Nanobody designs against a Sphingomonadales excisionase family DNA binding protein

Target sequence: MEKLSEDLLSGAEAAAEYAGVSRNIIYRLTASGEIPAIRKGRRIYYRKSAIERAFSTDGGNAVPANV

Starting nanobody, numbered sequentially along the chain: QVQLQESGGGLVQAGGSLRLSCAASGSSYIILGMGWYRQAPGKEREFVAGILRGGPTKYADSVKGRFTISRDNAKNTVYLQMNSLKPEDTAVYYCAVRAVSLERLASGGATLDYYWGQGTQVTVSS

The predicted pose of the binder on its target:
Amino acid sequence: MEKLSEDLLSGAEAAAEYAGVSRNIIYRLTASGEIPAIRKGRRIYYRKSAIERAFSTDGGNAVPANV
Amino acid sequence: QVQLQESGGGLVQAGGSLRLSCAASGSSYIILGMGWYRQAPGKEREFVAGILRGGPTKYADSVKGRFTISRDNAKNTVYLQMNSLKPEDTAVYYCAVRAVSLERLASGGATLDYYWGQGTQVTVSS
């Protein structure tokens, strides 16, 4: 199990590298609400666990809070 | 559309091994997660194992230490190495894929879809 500080990705580039996709895909999935992001001013953060849930085939708690 | 083709199922004695393969084909998609489900007669379909494009894996508790999932990104193929098989592992095994639609990505709509294979039978005799 990953510690909280190890679960956090700073910015879309870090999220893209973790997820194995382009930064543009991260931006688009963020804009569509299909991956959650933590916004603080101009900064954006992602949780590794949240990306894993969104991309996973397990069908579990991947329900987005997209509003 | 993503099309999925499973292979590698069959009949094996308890304690034996099988390796399942699932090849994903199609254009205009990026495959994010790949995995396996199974459904035994009279039971609900259950998650077995999954692997993300970036590498992380997940296993159902019932298969941990016996099954290993892997993928070949160049071939868009996921594998399930099943060792120490038990009669309780008898089921139809389904490949599942989570993918981004590049077409819908361009149009700005919701882009993630699930795709399922037709299944391959695994039978473990005692």

All structures and effects on binding described here are computed predictions, and none was measured.

Round 1. The CDR3 swap L105V was expected to leave binding about the same, and was not kept. Leucine had rested against R28 on a target helix. The shorter valine held that contact and also met the target's I25, so either nonpolar side chain seemed to suit the spot.

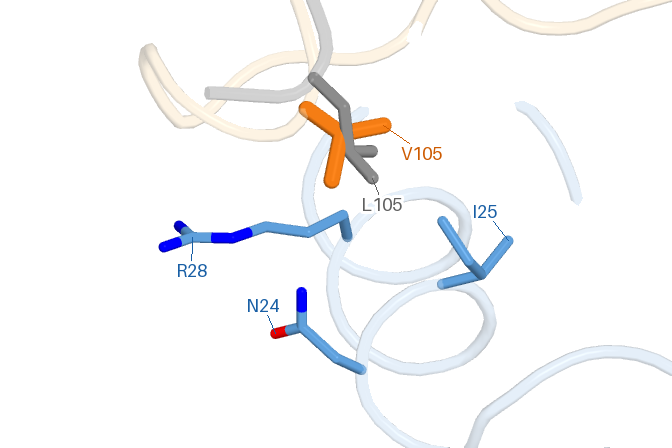
L105V beside target N24, I25 and R28, with the old side chain in gray, the new one in orange and target residues in blue. Dashes in these pictures mark polar contacts in a single prediction; the text follows the consensus of the predictions, so the two can differ.

Round 2. With G109V in CDR3, predicted binding was essentially unchanged, and the parent sequence stayed. Glycine had only grazed target S32 and E34, and valine found no stable partner, which suggested that its extra bulk lay outside the interface.

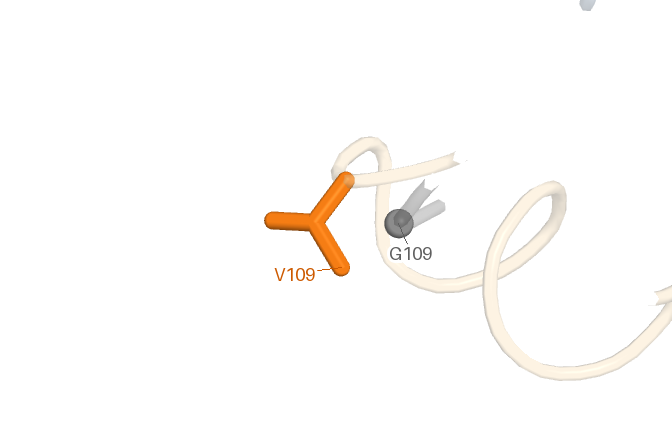
G109V, with no target residue near enough to be drawn.

Round 3. Y114L, also in CDR3, was expected to make a stronger binder and became the parent sequence. Tyrosine had lain against target T57 and hydrogen-bonded to the backbone of target S56. Leucine kept only the T57 contact. The binder's R98 moved its hydrogen bond from the target's A54 backbone to that of S56, and binder Y37 gained one to T57. Removing the large ring may have let this target loop settle more comfortably.

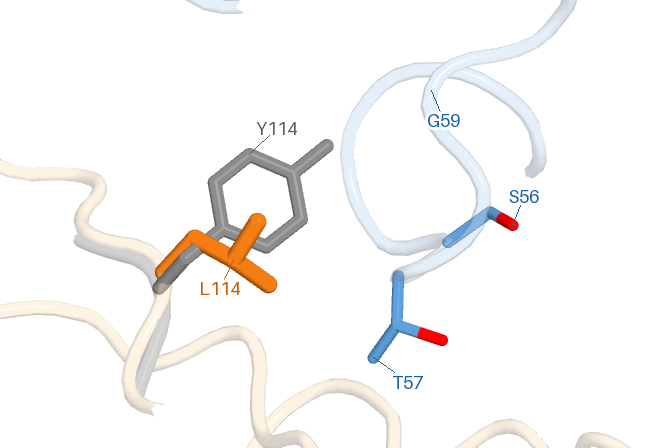
Y114L with target S56, T57 and G59.

Round 4. A weaker binder was expected from the CDR3 swap L112H, which was dropped. Leucine had nestled against target L29, E34 and A54 while its backbone hydrogen-bonded to E34. Histidine bonded to E34 through its side chain but lost the backbone bond and the contacts with L29 and A54. The polar ring was probably a poor match for that nonpolar patch.

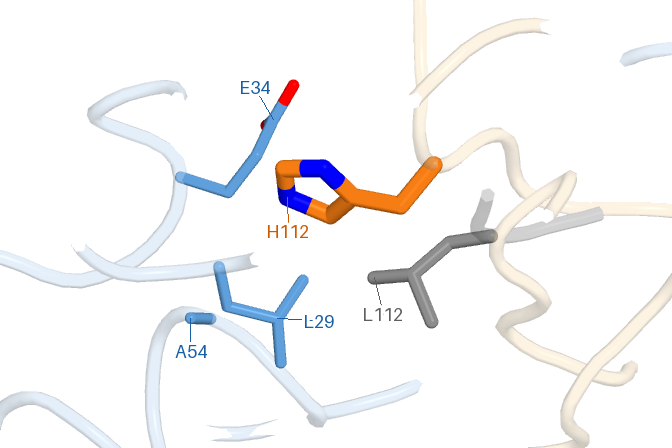
L112H with target L29, E34 and A54.

Round 5. A106E in CDR3 made no real difference to expected binding and was set aside. Both alanine and glutamate merely brushed target R28. Despite the opposite charges, no salt bridge formed.

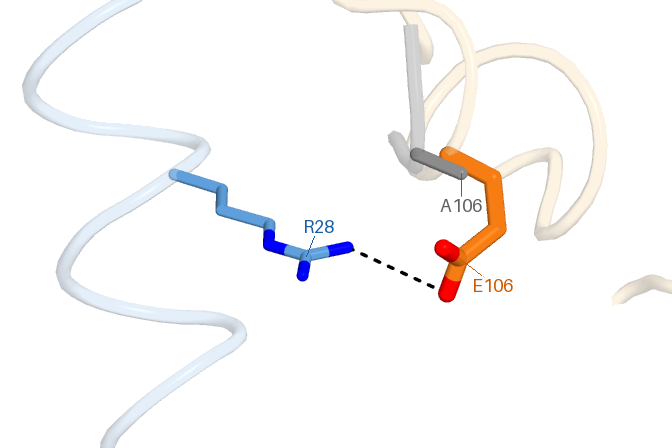
A106E next to target R28.

Round 6. The L114N design was expected to bind about as well as the parent sequence, which was retained. Asparagine had much less contact with target T57 than leucine, and the binder's R98 returned its hydrogen bond from target S56 to A54. Neither snug contact at 114 nor that particular R98 bond therefore seemed essential, consistent with the earlier gain coming from removal of the ring.

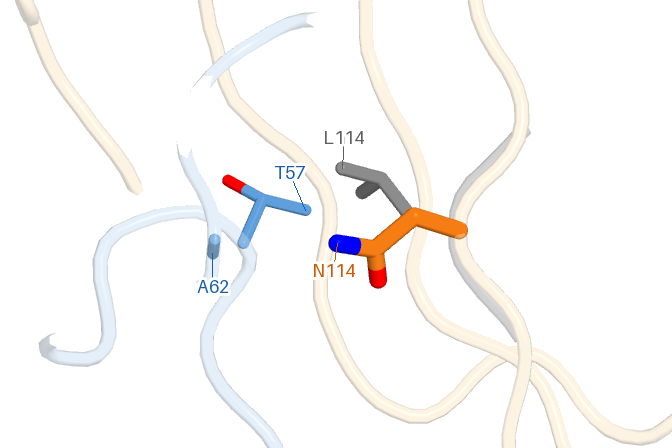
L114N with target T57 and A62.

Round 7. L52G in CDR2 and G109S in CDR3 together left predicted binding about level, and neither was carried forward. Glycine gave up the leucine's contacts with target E52, F55 and S56, while serine lost the faint touch on target S32 and E34. Binder Y37 also loosened its hold on target T57 and D58. New contacts, including binder L112 with target F55 and binder W116 with target A62, may have compensated.

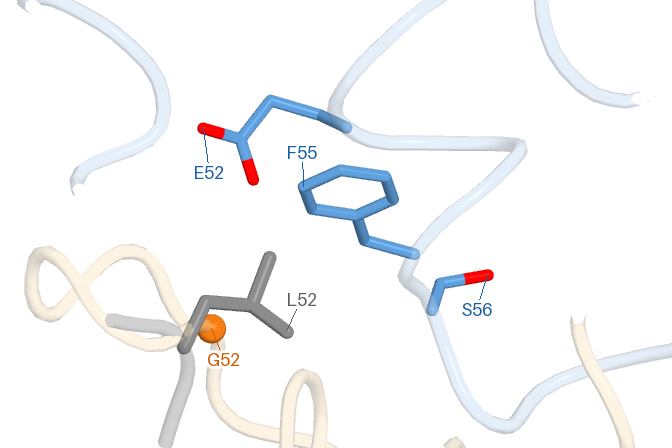
L52G with target E52, F55 and S56.

Round 8. Combining K58I in CDR2 with L114I gave what was expected to be a weaker binder, so both were discarded. The lysine had formed a salt bridge with target D58, whereas isoleucine only skimmed target S56 and D58. At 114, isoleucine had little of leucine's contact with target T57. Since asparagine had given up that contact without harm, the missing charge pair was the likelier cause, although the swaps were not tested separately.

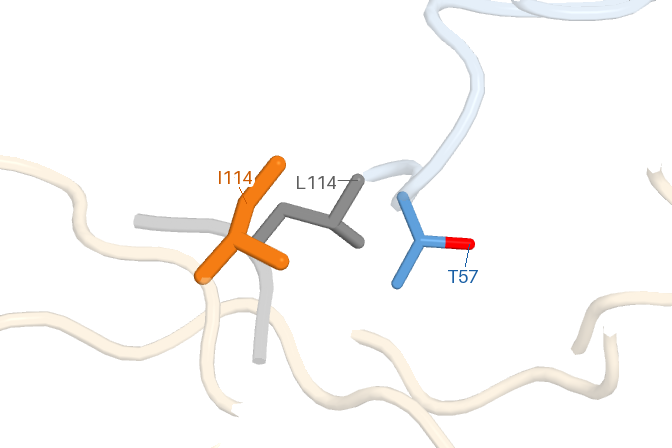
L114I beside target T57.

Round 9. For L112M, expected binding was on a par with the parent sequence, and leucine stayed. Methionine preserved the contacts with target L29, E34 and A54 and the backbone bond to E34, and it reached target F55 too. A flexible nonpolar chain apparently fitted the patch, though the added reach brought no clear benefit.

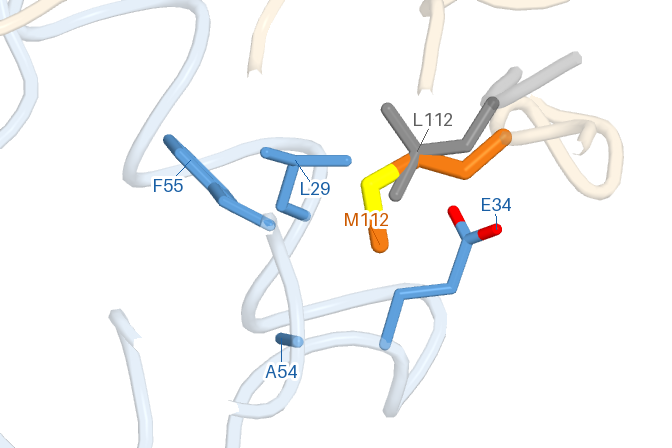
L112M with target L29, E34, A54 and F55.

Round 10. The design carrying L52F and L112K was expected to be a weaker binder and was not adopted. Phenylalanine kept target E52 and F55 but exchanged S56 for Y18. Lysine made a salt bridge with target E34 and a hydrogen bond to the target's A54 backbone, yet lost the nonpolar contacts with L29 and A54 and the backbone bond to E34. This resembled the histidine result, but the ring at 52 could have shared the blame.

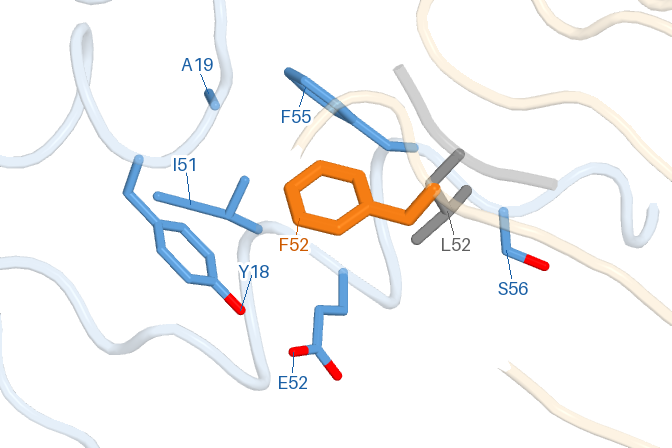
L52F with target Y18, E52, F55 and S56.

Round 11. L32I in CDR1 was also expected to yield a weaker binder, leaving the parent sequence in place. Both isomers lay against target F55, so the contacts did not explain the loss. Branching closer to the backbone may have fitted less well beside the ring.

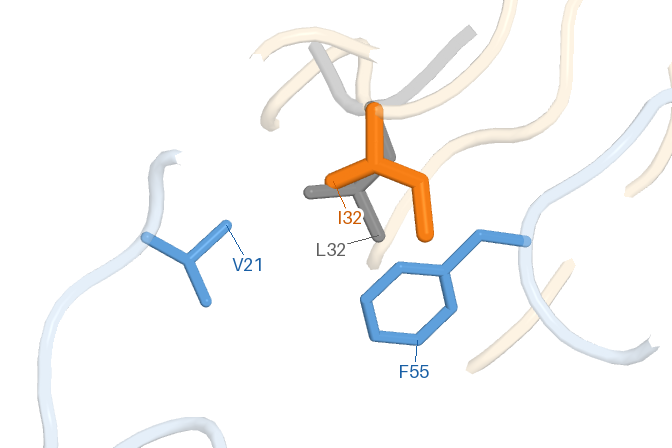
L32I with target V21 and F55.

Round 12. The CDR3 pair A110V and L112P was rejected as an expected weaker binder. Valine, like alanine, stayed at the fringe of target S32 and E34, adding only a light touch on L29. Proline still met target L29 and E34 but lost A54 and the backbone bond to E34, plausibly because it has no amide hydrogen to donate. Binder T111 lost its backbone bond to E34 as well. The cost could not be assigned to either swap alone.

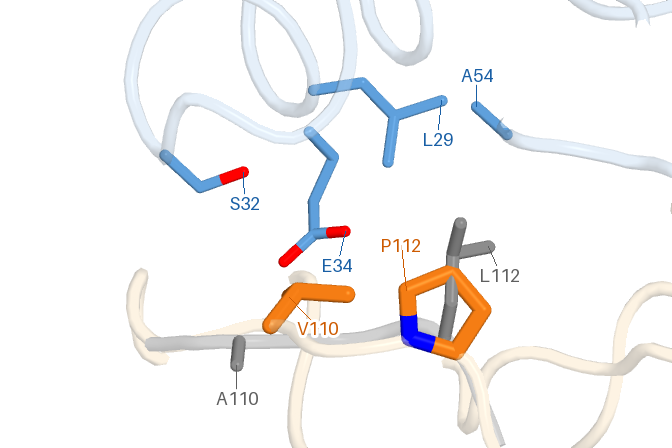
L112P and A110V with target L29, S32, E34 and A54.

Round 13. L32Y was expected to make a far weaker binder and was abandoned. Leucine had sat against target F55, but with tyrosine the complex could not be modelled reliably, so its contacts were unknown. The larger, hydroxyl-bearing ring may not have fitted the space.

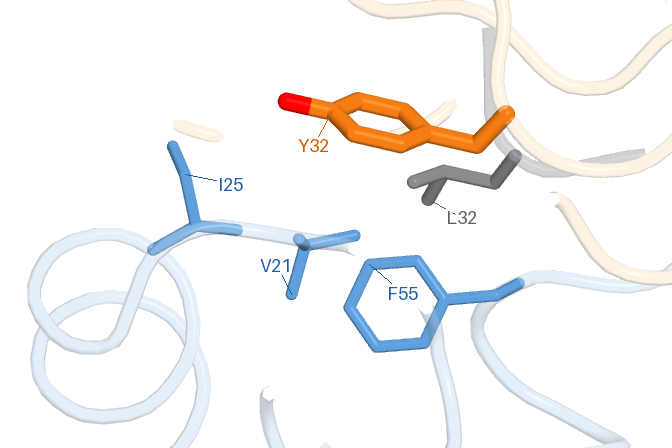
L32Y with target V21, I25 and F55.

Round 14. From G33V in CDR1 came another design expected to be a weaker binder, and glycine was retained. Glycine had only just reached target F55 and T57, while valine pressed directly on F55. Meanwhile, binder L52 shifted from target E52 and S56 toward Y18, and binder K58 lost its salt bridge to target D58. The added side chain seemed to push the surrounding interface out of position.

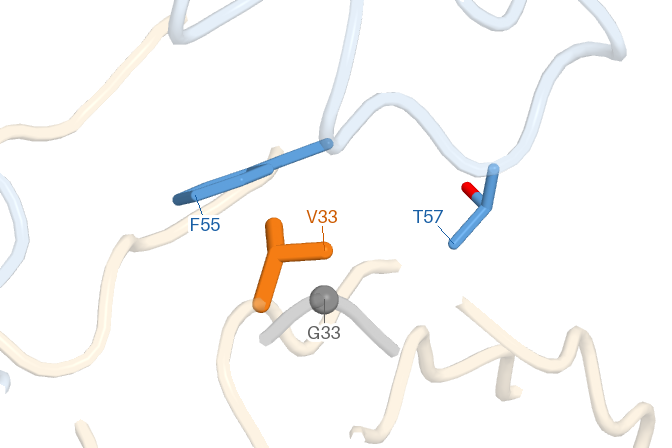
G33V with target F55 and T57.

Round 15. L112I was expected to produce a stronger binder and joined Y114L in the parent sequence. Isoleucine kept leucine's contacts with target L29, E34 and A54 and its backbone bond to E34, and added target F55. Nearby, binder L105 gained contact with target L29, though binder T111 lost its backbone bond to E34. Methionine had also reached F55 without a gain, so the advantage more likely came from isoleucine's stiffer, branched shape.

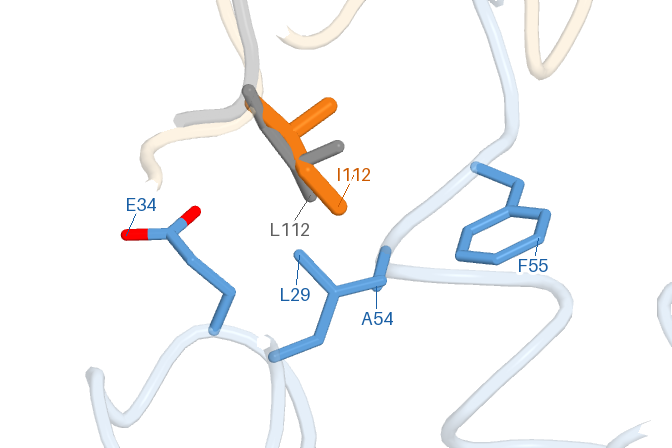
L112I with target L29, E34, A54 and F55.

Round 16. With G50A and L52I in CDR2, the nanobody was expected to be a stronger binder, and both swaps were kept. Glycine had grazed target T57, and alanine extended this light contact to S56 and D58. Isoleucine stayed on target F55 and S56 but let go of E52, and binder P56 came to rest on target Y18. The pair may have seated CDR2 better, but neither swap could be credited alone.

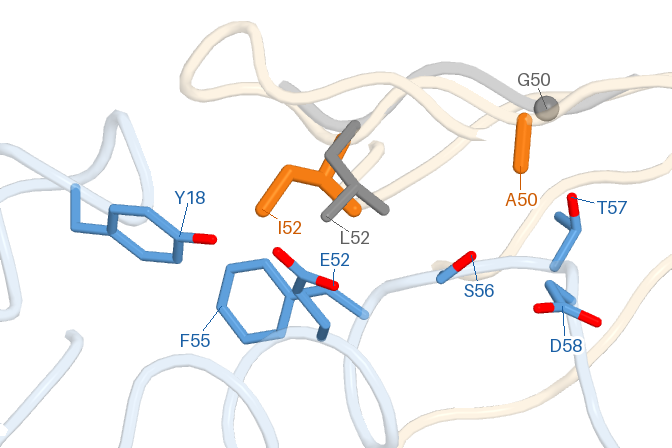
G50A and L52I with target Y18, E52, F55, S56, T57 and D58.

The best design overall carried G50A, L52I, L112I and Y114L. It was expected to be a far stronger binder than the starting nanobody, although its interface was predicted with only moderate confidence.

Final sequence: QVQLQESGGGLVQAGGSLRLSCAASGSSYIILGMGWYRQAPGKEREFVAAIIRGGPTKYADSVKGRFTISRDNAKNTVYLQMNSLKPEDTAVYYCAVRAVSLERLASGGATIDLYWGQGTQVTVSS

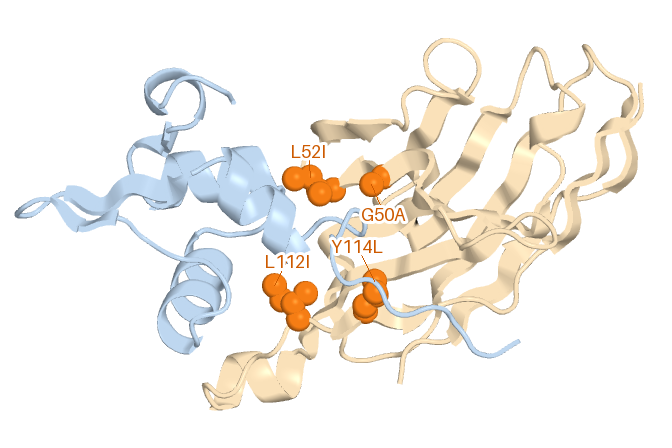
The whole final complex, with the target in pale blue, the binder in pale orange and the changed side chains as orange spheres.

Overall, the predictions favored well-fitted aliphatic side chains around target F55 and the neighboring L29 and A54. At binder position 112, isoleucine did best, leucine and methionine were acceptable, and all three kept the backbone bond to target E34. Binder position 32 preferred leucine, and 33 preferred glycine to valine. In CDR2, isoleucine at 52 was favored together with alanine at 50.

Along the target's S56 to D58 loop, the models favored leucine or asparagine over tyrosine at binder position 114, and probably lysine at 58 to pair with D58. The binder's Y37, F47, A96 and R98 also held this loop but were never varied. Binder positions 105, 106 and 109 tolerated the swaps tried without benefit.

The predictions argued against tyrosine at 32 most strongly, and also against isoleucine there, added bulk at 33 and histidine at 112. Lysine or proline at 112 and loss of the charge at 58 looked unfavorable too, though each was seen only alongside another swap.